# Antibody Fv variants against a DUF7352 domain-containing protein

The binder covered a surface of strands and loops, mixing acidic side chains with hydrophobic patches, on a DUF7352 domain-containing protein from Emilbogenvirinae (possibly one domain of it). All structures and effects on binding were computed, reflecting how a structure prediction model scored each interface, and none was measured.

Target sequence: MTDNHTIWKFTILVEDEVEIAIRHGKFVRWLPHGDAVLRHQQIDGLQIDEHVIELWAVVEPHPGVVERRTVHVRGTGHPLGHVGEHIATLRDGIFVWHVFDQVPPTPRRLGSSKPDPRDVNPLASR

Starting Fv: VH: EVQLVESGGDLVKPGGSLKLSCAASGFTFLFAYESWVRQTPDKRLEWVATIRGYDGKTYYPDTVKGRFTISRDNAKNTLYLQMSSLKSEDTAMYYCTRGRGWGGTSQRPFGYWGQGTSVTVSS VL: NIMMTQSPSSLAVSAGEKVTMNCKSSQSLLLSLNQKNYLAWYQQKPGQSPKLLIYWASKRESGVPDRFTGSGSGTDFTLTISSVQTEDLAVYYCHQNLLGTPHTFGGGTKLEIK

Structure prediction before any mutation:
């Protein structure tokens, strides 16, 4: 039985912290690719003229499931904080955006006599 | 540490012009949004101008549009507000602000404030 | 423009008491794209510039004590101080910064400590 994987696009505003809702699917992995795009959009009756970031991920379609992931965006020279694993680096005019995935805590490993510190810290790098 | 210092506030007559400056120091990154916010004598806060750092687009409320011009000089790390056709209702403390946080649209809240410079428009 | 209404205009409480103040917008501040409310709270102590306390309605800015809590969604928002300290004497402003709209502020709530 082959995996039911496919590639989805996620569009986010350029924000320090963004929650992505993966509706009717389970997250597998980010593709190391992204793009910064100026968008002229009408959202909730508002004219929004903002740059967005387009990201691509491998997902497993799964009706009725909603998964949520937190993504962090930082410009070059910005303080990082707890941002997680790097996804992409993108040019946006004189700005360069770096995108990170705040990976959820890894399920604890069976038989481990000592917890991995990263198992209790969702922002820890693997 | 980021510091913002406004200057150029003065007493001017109605119809006059004035240019405010805001010198920034102590930062290691570019801001996506920089703004001027004023506080009138009755202590109300009013946004008056914004410049977007990555393309230079400017935004103004109708109350000052056509009379005020925001600009910046990246080499001097300085923000400006050119005011013309000044009216008595432009009397206020003018604050320079920079957006909070690190993402582009995350910087809509005003995270950094200077001490203000006073503008009085009176006959 | 989105009108912002704060209430009460002033109040006085004893140190240690809980304080709640309200901010209402004439339009929803919730952006459906990202499910964020574009509402901020500022503190202005006597003789000082405003200071950002809360953004996205409920997120505390770094360094802000946890006695300050922002809540609400859509058009109705509150700032709560769980145990008021003497240094909390200030005027508090709400600010809508919804994408695609002109920034507007509430008229402020003056907090005095008895």
């Amino acid at each position: 039985m082959t995996d039911n994987h496919t590639i989805w696009k996620f569009t986010i505003l350029v924000e320090d912290e963004v929650e992505i809702a993966i509706r009717h699917g389970k997250f597998v992995r980010w593709l190391p690719h992204g793009d910064a795009v100026l968008r002229h959009q009408q959202i909730d009756g508002l004219q929004i003229d903002e740059h967005v970031i387009e990201l691509w991920a491998v997902v497993e379609p799964h009706p009725g499931v909603v998964e949520r992931r937190t993504v962090h965006v930082r410009g070059t020279g910005h303080p990082l904080g707890h941002v997680g694993e790097h996804i992409a680096t993108l040019r946006d005019g004189i700005f360069v955006w770096h995108v990170f995935d705040q990976v959820p805590p890894t399920p604890r490993r069976l038989g481990s006599s000592k917890p991995d510190p990263r198992d209790v810290n969702p922002l820890a790098s693997r | 540490e980021v510091q913002l210092v406004e200057s150029g506030g003065d007493l001017v007559k109605p119809g006059g012009s004035l240019k405010l400056s805001c010198a920034a120091s102590g930062f290691t990154f570019l801001f996506a949004y920089e703004s001027w916010v004023r506080q009138t004598p009755d202590k109300r806060l009013e946004w008056v101008a914004t410049i977007r750092g990555y393309d230079g687009k400017t935004y103004y409320p109708d109350t000052v549009k056509g009379r005020f011009t925001i600009s910046r000089d990246n080499a001097k790390n300085t923000l400006y507000l050119q005011m013309s056709s000044l009216k008595s209702e432009d009397t206020a403390m003018y604050y320079c602000t920079r957006g909070r946080g690190w993402g582009g649209t995350s910087q809509r809240p005003f995270g950094y404030w200077g001490q203000g410079t006073s503008v009085t428009v009176s006959s | 423009n989105i009108m912002m209404t704060q209430s009460p205009s002033s109040l006085a409480v004893s140190a240690g008491e809980k304080v709640t103040m309200n901010c209402k917008s004439s339009q929803s501040l919730l952006l459906s794209l990202n499910q964020k409310n574009y509402l901020a709270w500022y503190q202005q102590k006597p003789g000082q510039s405003p200071k950002l306390l809360i953004y996205w309605a409920s997120k505390r800015e770094s360094g802000v004590p946890d006695r300050f809590t922002g809540s609400g969604s859509g058009t109705d928002f509150t700032l709560t101080i769980s145990s008021v300290q003497t240094e909390d004497l200030a005027v508090y402003y709400c600010h809508q910064n919804l994408l695609g709209t002109p920034h507007t502020f509430g008229g402020g709530t003056k907090l005095e400590i008895k």

H: and L: mark the binder's heavy and light chains, and unprefixed residues belong to the target. Numbering runs sequentially along each chain.

In the starting design, the first lead, CDR-H1 and CDR-H2 lay along Gly77–Pro79, Phe95 and Asp49–His51, while CDR-H3 met Val14–Asp16, Arg74 and His78. The light chain placed leucines against Leu13, Ile43, Leu46 and Ile48, and polar groups against Glu15, Glu17 and Asp44.

1. The variant with L:W56F and L:L99F scored below the starting design. In CDR-L2, L:Trp56 had rested against Glu17, whereas the smaller phenylalanine only grazed Glu15. In CDR-L3, L:Phe99 kept Ile48 but exchanged Leu13 for Leu46. Either loss of packing could have contributed.

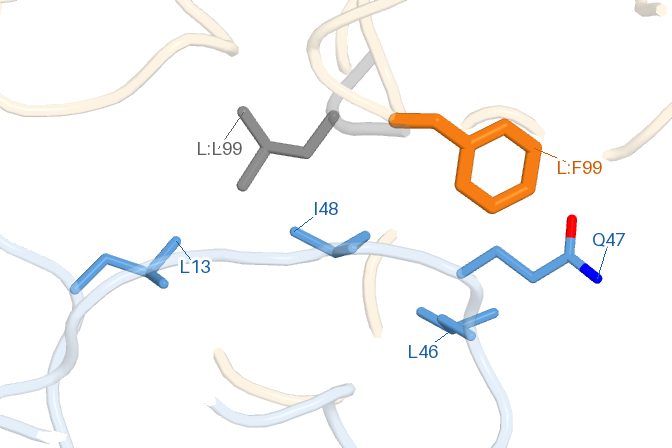
L:L99F is shown beside Leu13, Leu46, Gln47 and Ile48, with the old side chain in gray, the new one in orange and target residues in blue. Throughout, dashed lines are the polar contacts of just the one model drawn; some don't hold up in repeat predictions, and the text doesn't count them.

2. Combining H:W102L with L:S32P gave a score far below the current lead. At CDR-H3 position 102, leucine kept tryptophan's partners, Asp16, Arg74 and His78, and added others, including Val14 and Trp97. In CDR-L1, however, proline lacked the hydroxyl and backbone NH of L:Ser32, and the hydrogen bonds to Asp44 disappeared. L:Leu98 also left Leu46. The light-chain losses were a plausible cause, though neither substitution was tested alone.

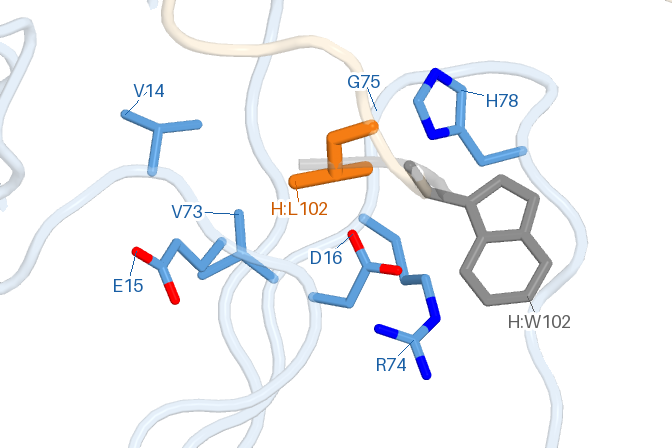
H:W102L is shown with Val14–Asp16, Val73–Gly75 and His78.

3. H:L30S with L:L31N scored far below the current lead. Serine still contacted Phe95 from CDR-H1, but asparagine in CDR-L1 hardly reached Ile43, which leucine had packed against. Nearby, L:Ser32 lost its backbone bond to Asp44, L:Leu33 left Leu13 and L:Leu98 left Leu46. A polar amide probably suited this hydrophobic patch poorly and loosened its neighbors.

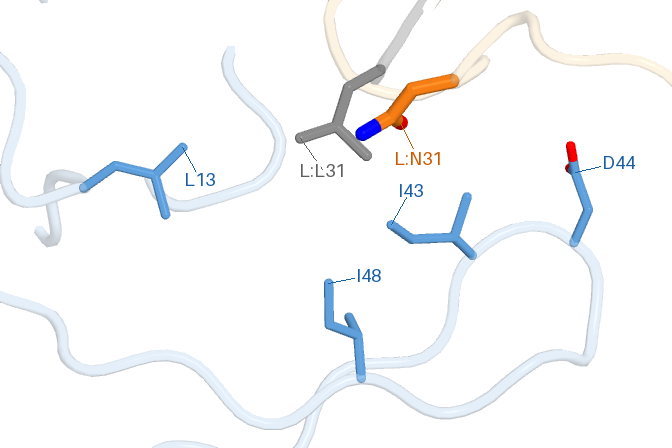
L:L31N is shown near Leu13, Ile43, Asp44 and Ile48.

4. The pair H:G103Y and L:L99E fell far below the current lead. Where glycine had made little contact, tyrosine packed against Val14, His78 and Trp97 and hydrogen-bonded to the Gly75 backbone. H:Phe31 gained Phe95, but H:Thr28, H:Phe29 and H:Arg100 lost contacts with Gly77, His78 and Asp16, respectively. L:Glu99 gave up Leu13 and brought a negative charge close to Glu50. Both repulsion and displacement by the bulky tyrosine were possible explanations.

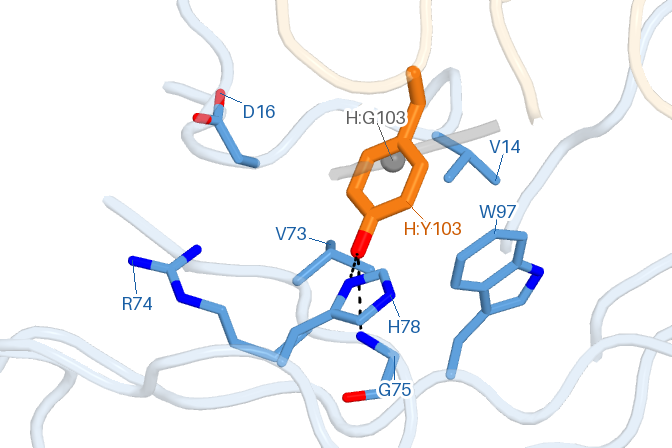
H:G103Y is shown among Val14, Asp16, Val73–Gly75, His78 and Trp97.

5. With H:S106E and L:S32W, the score was far below that of the current lead. Replacing a lightly engaged CDR-H3 serine, glutamate packed against Glu15 and Asp16 and bonded to the Asp16 backbone, but put like charges together. L:Trp32 kept the backbone bond to Asp44 and lost the side-chain one. H:Trp102 also left Arg74, and H:Thr28 left Gly77. Charge repulsion and the missing hydroxyl may have outweighed the new contacts.

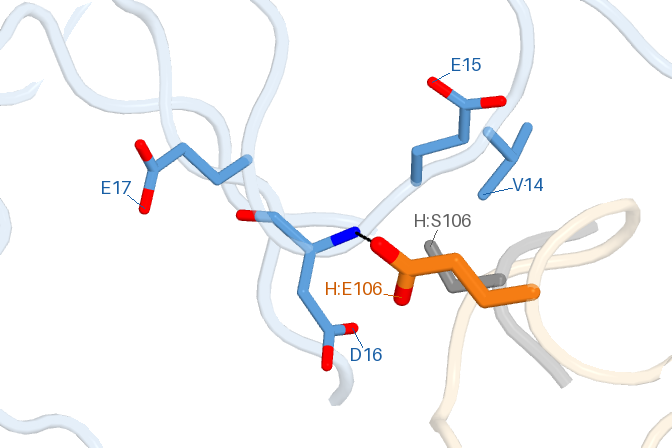
H:S106E is shown alongside Val14–Glu17.

6. L:L30R and L:N34R, both in CDR-L1, together scored below the current lead. Position 30 remained only marginally in contact with Asp44. L:Asn34 had hydrogen-bonded to Glu15, whereas arginine lay against Leu13, near the similarly charged Arg39. The pose shifted, and the H:Thr28–Gly77, H:Arg100–Asp16 and L:Leu33–Leu13 contacts were lost. Even on this acidic surface, neither arginine formed a salt bridge.

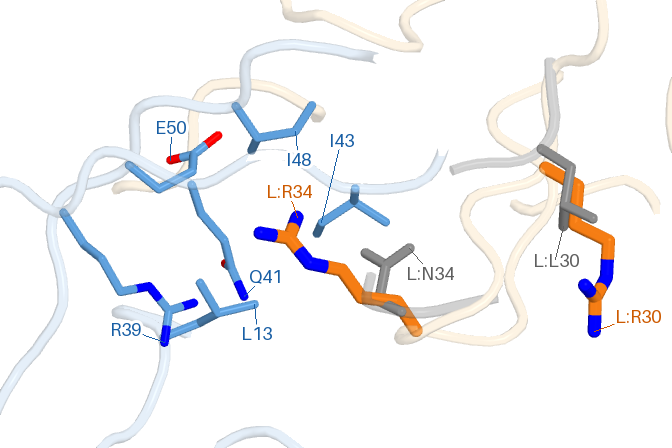
L:N34R and L:L30R are shown with Leu13, Arg39, Gln41, Ile43, Ile48 and Glu50, the old binder overlaid on the new pose.

7. The variant carrying H:G53R and L:L99P scored above the current lead and replaced it. In CDR-H2, glycine had only brushed Ile94 and Phe95, whereas arginine packed against both, presumably through its long aliphatic portion. L:Pro99 retained Ile48 but lost Leu13. The added heavy-chain packing was the more evident gain, although the two effects were not separated. Both substitutions were carried forward.

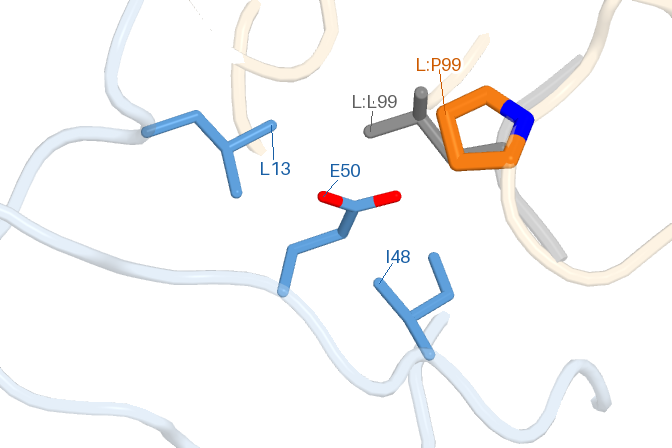
L:L99P is shown next to Leu13, Ile48 and Glu50.

8. Introducing L:N34W and L:L98V put the score below the current lead. Tryptophan bonded to the Thr11 backbone and packed against Ile12, Leu13 and Ile43, but the Glu15 hydrogen bond was gone and L:Leu33 lost Leu13. In CDR-L3, the shorter valine scarcely reached Leu46. The new packing apparently did not make up for the established contacts.

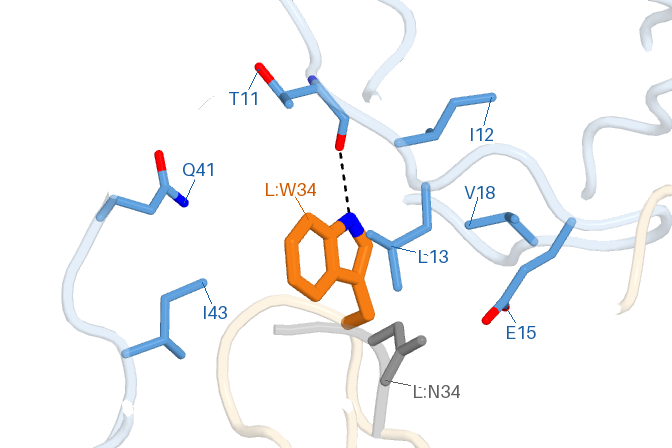
L:N34W is shown with Thr11–Leu13, Glu15, Val18, Gln41 and Ile43.

9. H:L30T plus L:G100T scored below the current lead. In that lead, H:Leu30 packed against Ile94 and Phe95 and made a backbone bond to His78; threonine kept only Phe95. In CDR-L3, L:Thr100 turned a glancing contact into packing along Gln47–Asp49 and a bond to the Gln47 backbone, while L:Pro99 gained Glu50. However, H:Arg53 left Phe95, and H:Thr105 left Glu15 and Glu50. The heavy-chain losses may collectively have outweighed the light-chain gains.

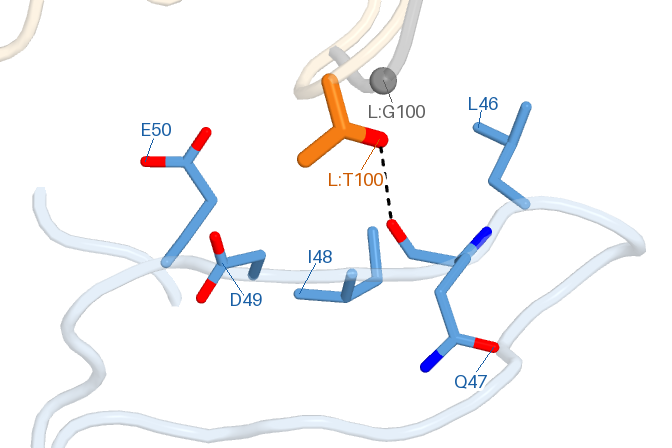
L:G100T is shown beside Leu46–Glu50.

10. A score below the current lead followed L:P99G and L:G100S. Glycine lost proline's packing on Ile48, and serine found no stable partner. L:Leu31 also left Ile48, and H:Thr105 lost Glu15 and Glu50, although L:Trp56 gained packing on Glu17. Uncovering the hydrophobic Ile48 was a likely cost.

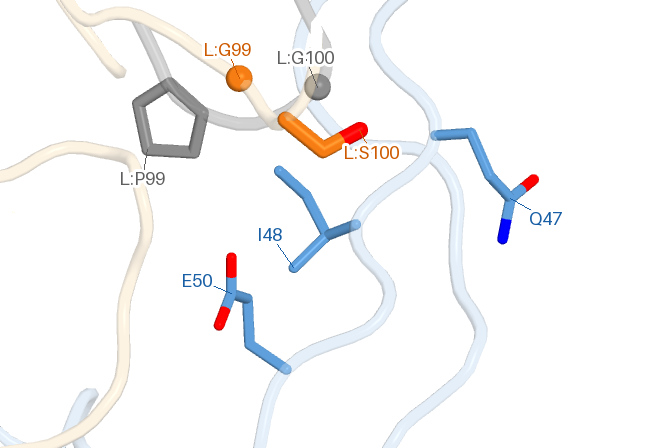
L:P99G and L:G100S are shown near Gln47, Ile48 and Glu50.

11. The CDR-H3 pair H:W102F and H:S106R scored about level with the current lead, which was retained. Phenylalanine kept His78 and Pro79 and added a backbone bond to His78, but lost Asp16 and Arg74. Arginine exchanged serine's contacts with Glu15 and Asp16 for packing and hydrogen bonds at Val14 and His51, plus a salt bridge with Glu50. H:Thr105 again lost Glu15 and Glu50. Gains and losses appeared to balance.

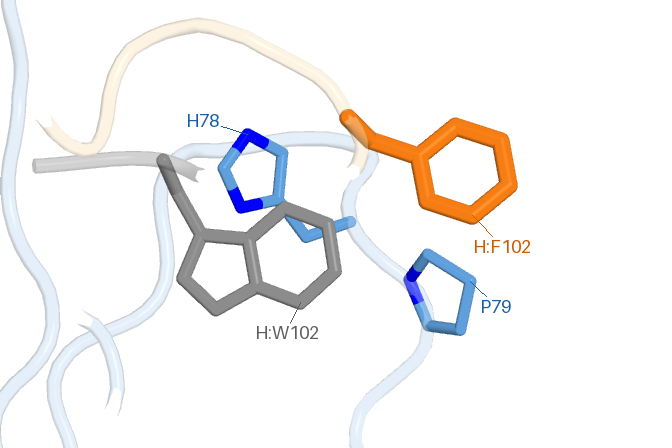
H:W102F is shown with His78 and Pro79, the old binder overlaid on the new pose.

12. H:L30Q with H:Y54F left the score essentially unchanged, and neither was kept. Glutamine retained Phe95 but lost Ile94 and the His78 bond. In CDR-H2, phenylalanine preserved the packing on His51, Asp92 and Phe95, without tyrosine's hydrogen bond to Asp92. This suggested that the ring mattered more than its hydroxyl, and that position 30 had some latitude.

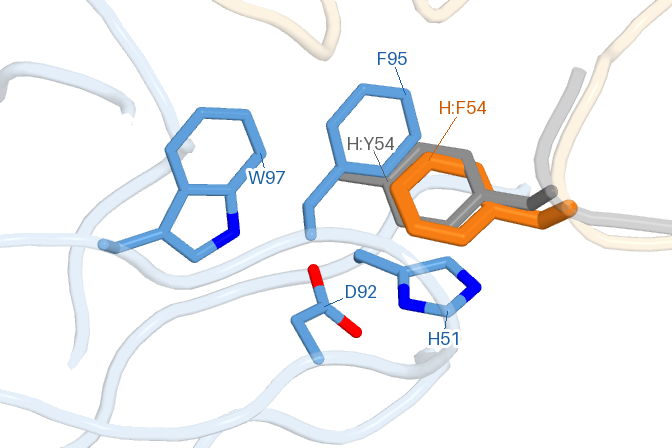
H:Y54F is shown against His51, Asp92, Phe95 and Trp97.

13. The variant with H:F29L and H:S106N roughly matched the current lead and was not adopted. In CDR-H1, leucine held His78 but lost Gly77. Asparagine gave up serine's packing on Glu15 and bond to Asp16. H:Thr105 moved from Glu15 and Glu50 to Asp16, Val73 and Trp97, which may have compensated.

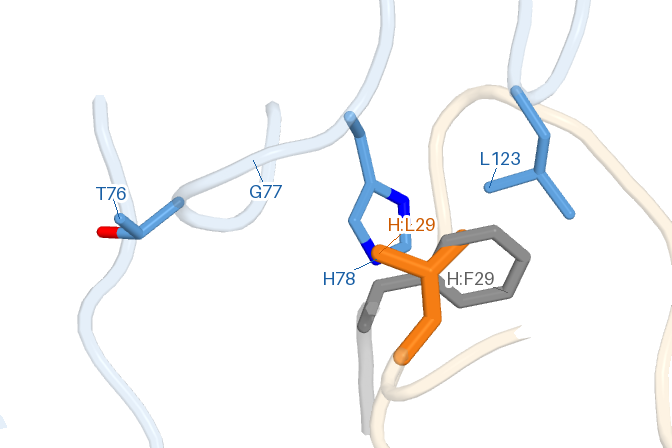
H:F29L is shown with Thr76–His78 and Leu123.

14. H:R100G together with L:P99W scored above the current lead, and both were kept. Glycine removed the CDR-H3 salt bridge with Asp16. Tryptophan extended proline's Ile48 contact to Leu13 and Glu50 and hydrogen-bonded to Glu15, consistent with a large ring whose NH can serve an acidic neighbor. H:Arg52 gained a salt bridge with Glu50. H:Trp102 traded packing on His78 for a backbone bond and reached Leu80, while H:Thr105 lost its hydrogen bond to Glu15 and its packing on Glu50. The tryptophan, a more flexible CDR-H3, or both may have been responsible.

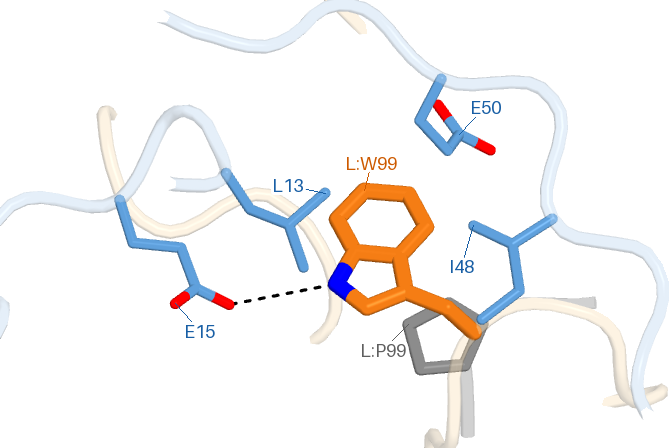
L:P99W is shown among Leu13, Glu15, Ile48 and Glu50.

Variant 14 was the best design overall, differing from the start by H:G53R, H:R100G and L:L99W. It scored far above the starting design, with a confidently predicted interface.

Final Fv: VH: EVQLVESGGDLVKPGGSLKLSCAASGFTFLFAYESWVRQTPDKRLEWVATIRRYDGKTYYPDTVKGRFTISRDNAKNTLYLQMSSLKSEDTAMYYCTRGGGWGGTSQRPFGYWGQGTSVTVSS VL: NIMMTQSPSSLAVSAGEKVTMNCKSSQSLLLSLNQKNYLAWYQQKPGQSPKLLIYWASKRESGVPDRFTGSGSGTDFTLTISSVQTEDLAVYYCHQNLWGTPHTFGGGTKLEIK

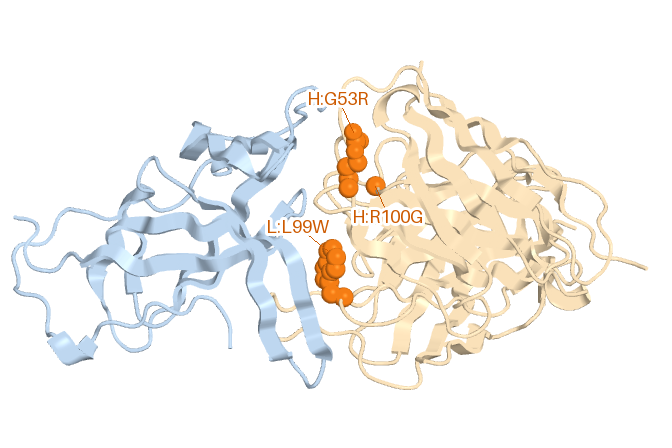
The final complex is shown with the target in pale blue, the binder in pale orange and side chains that differ from the start as orange spheres.

Because substitutions came in pairs, preferences at single positions remained inferences. The predictions favored hydrophobic cover of Leu13, Ile43, Leu46 and Ile48, through leucines at L:31, L:33 and L:98 and tryptophan at L:99. Around this patch, they favored hydrogen-bond donors and lysines facing the acids: L:Ser32 at Asp44, L:Asn34, L:Lys36 and L:Tyr38 at Glu15, and L:Lys59 beside L:Trp56 at Glu17.

On the heavy chain, the predictions favored a long side chain at H:53 against Ile94, an aromatic ring at H:54 against His51 and Phe95, and H:Arg52 near Asp49 and Glu50. An aromatic residue at H:102 suited the His78 loop, while the H:Arg100 salt bridge appeared dispensable. They disfavored acids near Asp16 or Glu50, arginine near Arg39, loss of the Asp44 hydrogen bonds, and shorter or polar replacements for the light-chain leucines that packed against the target.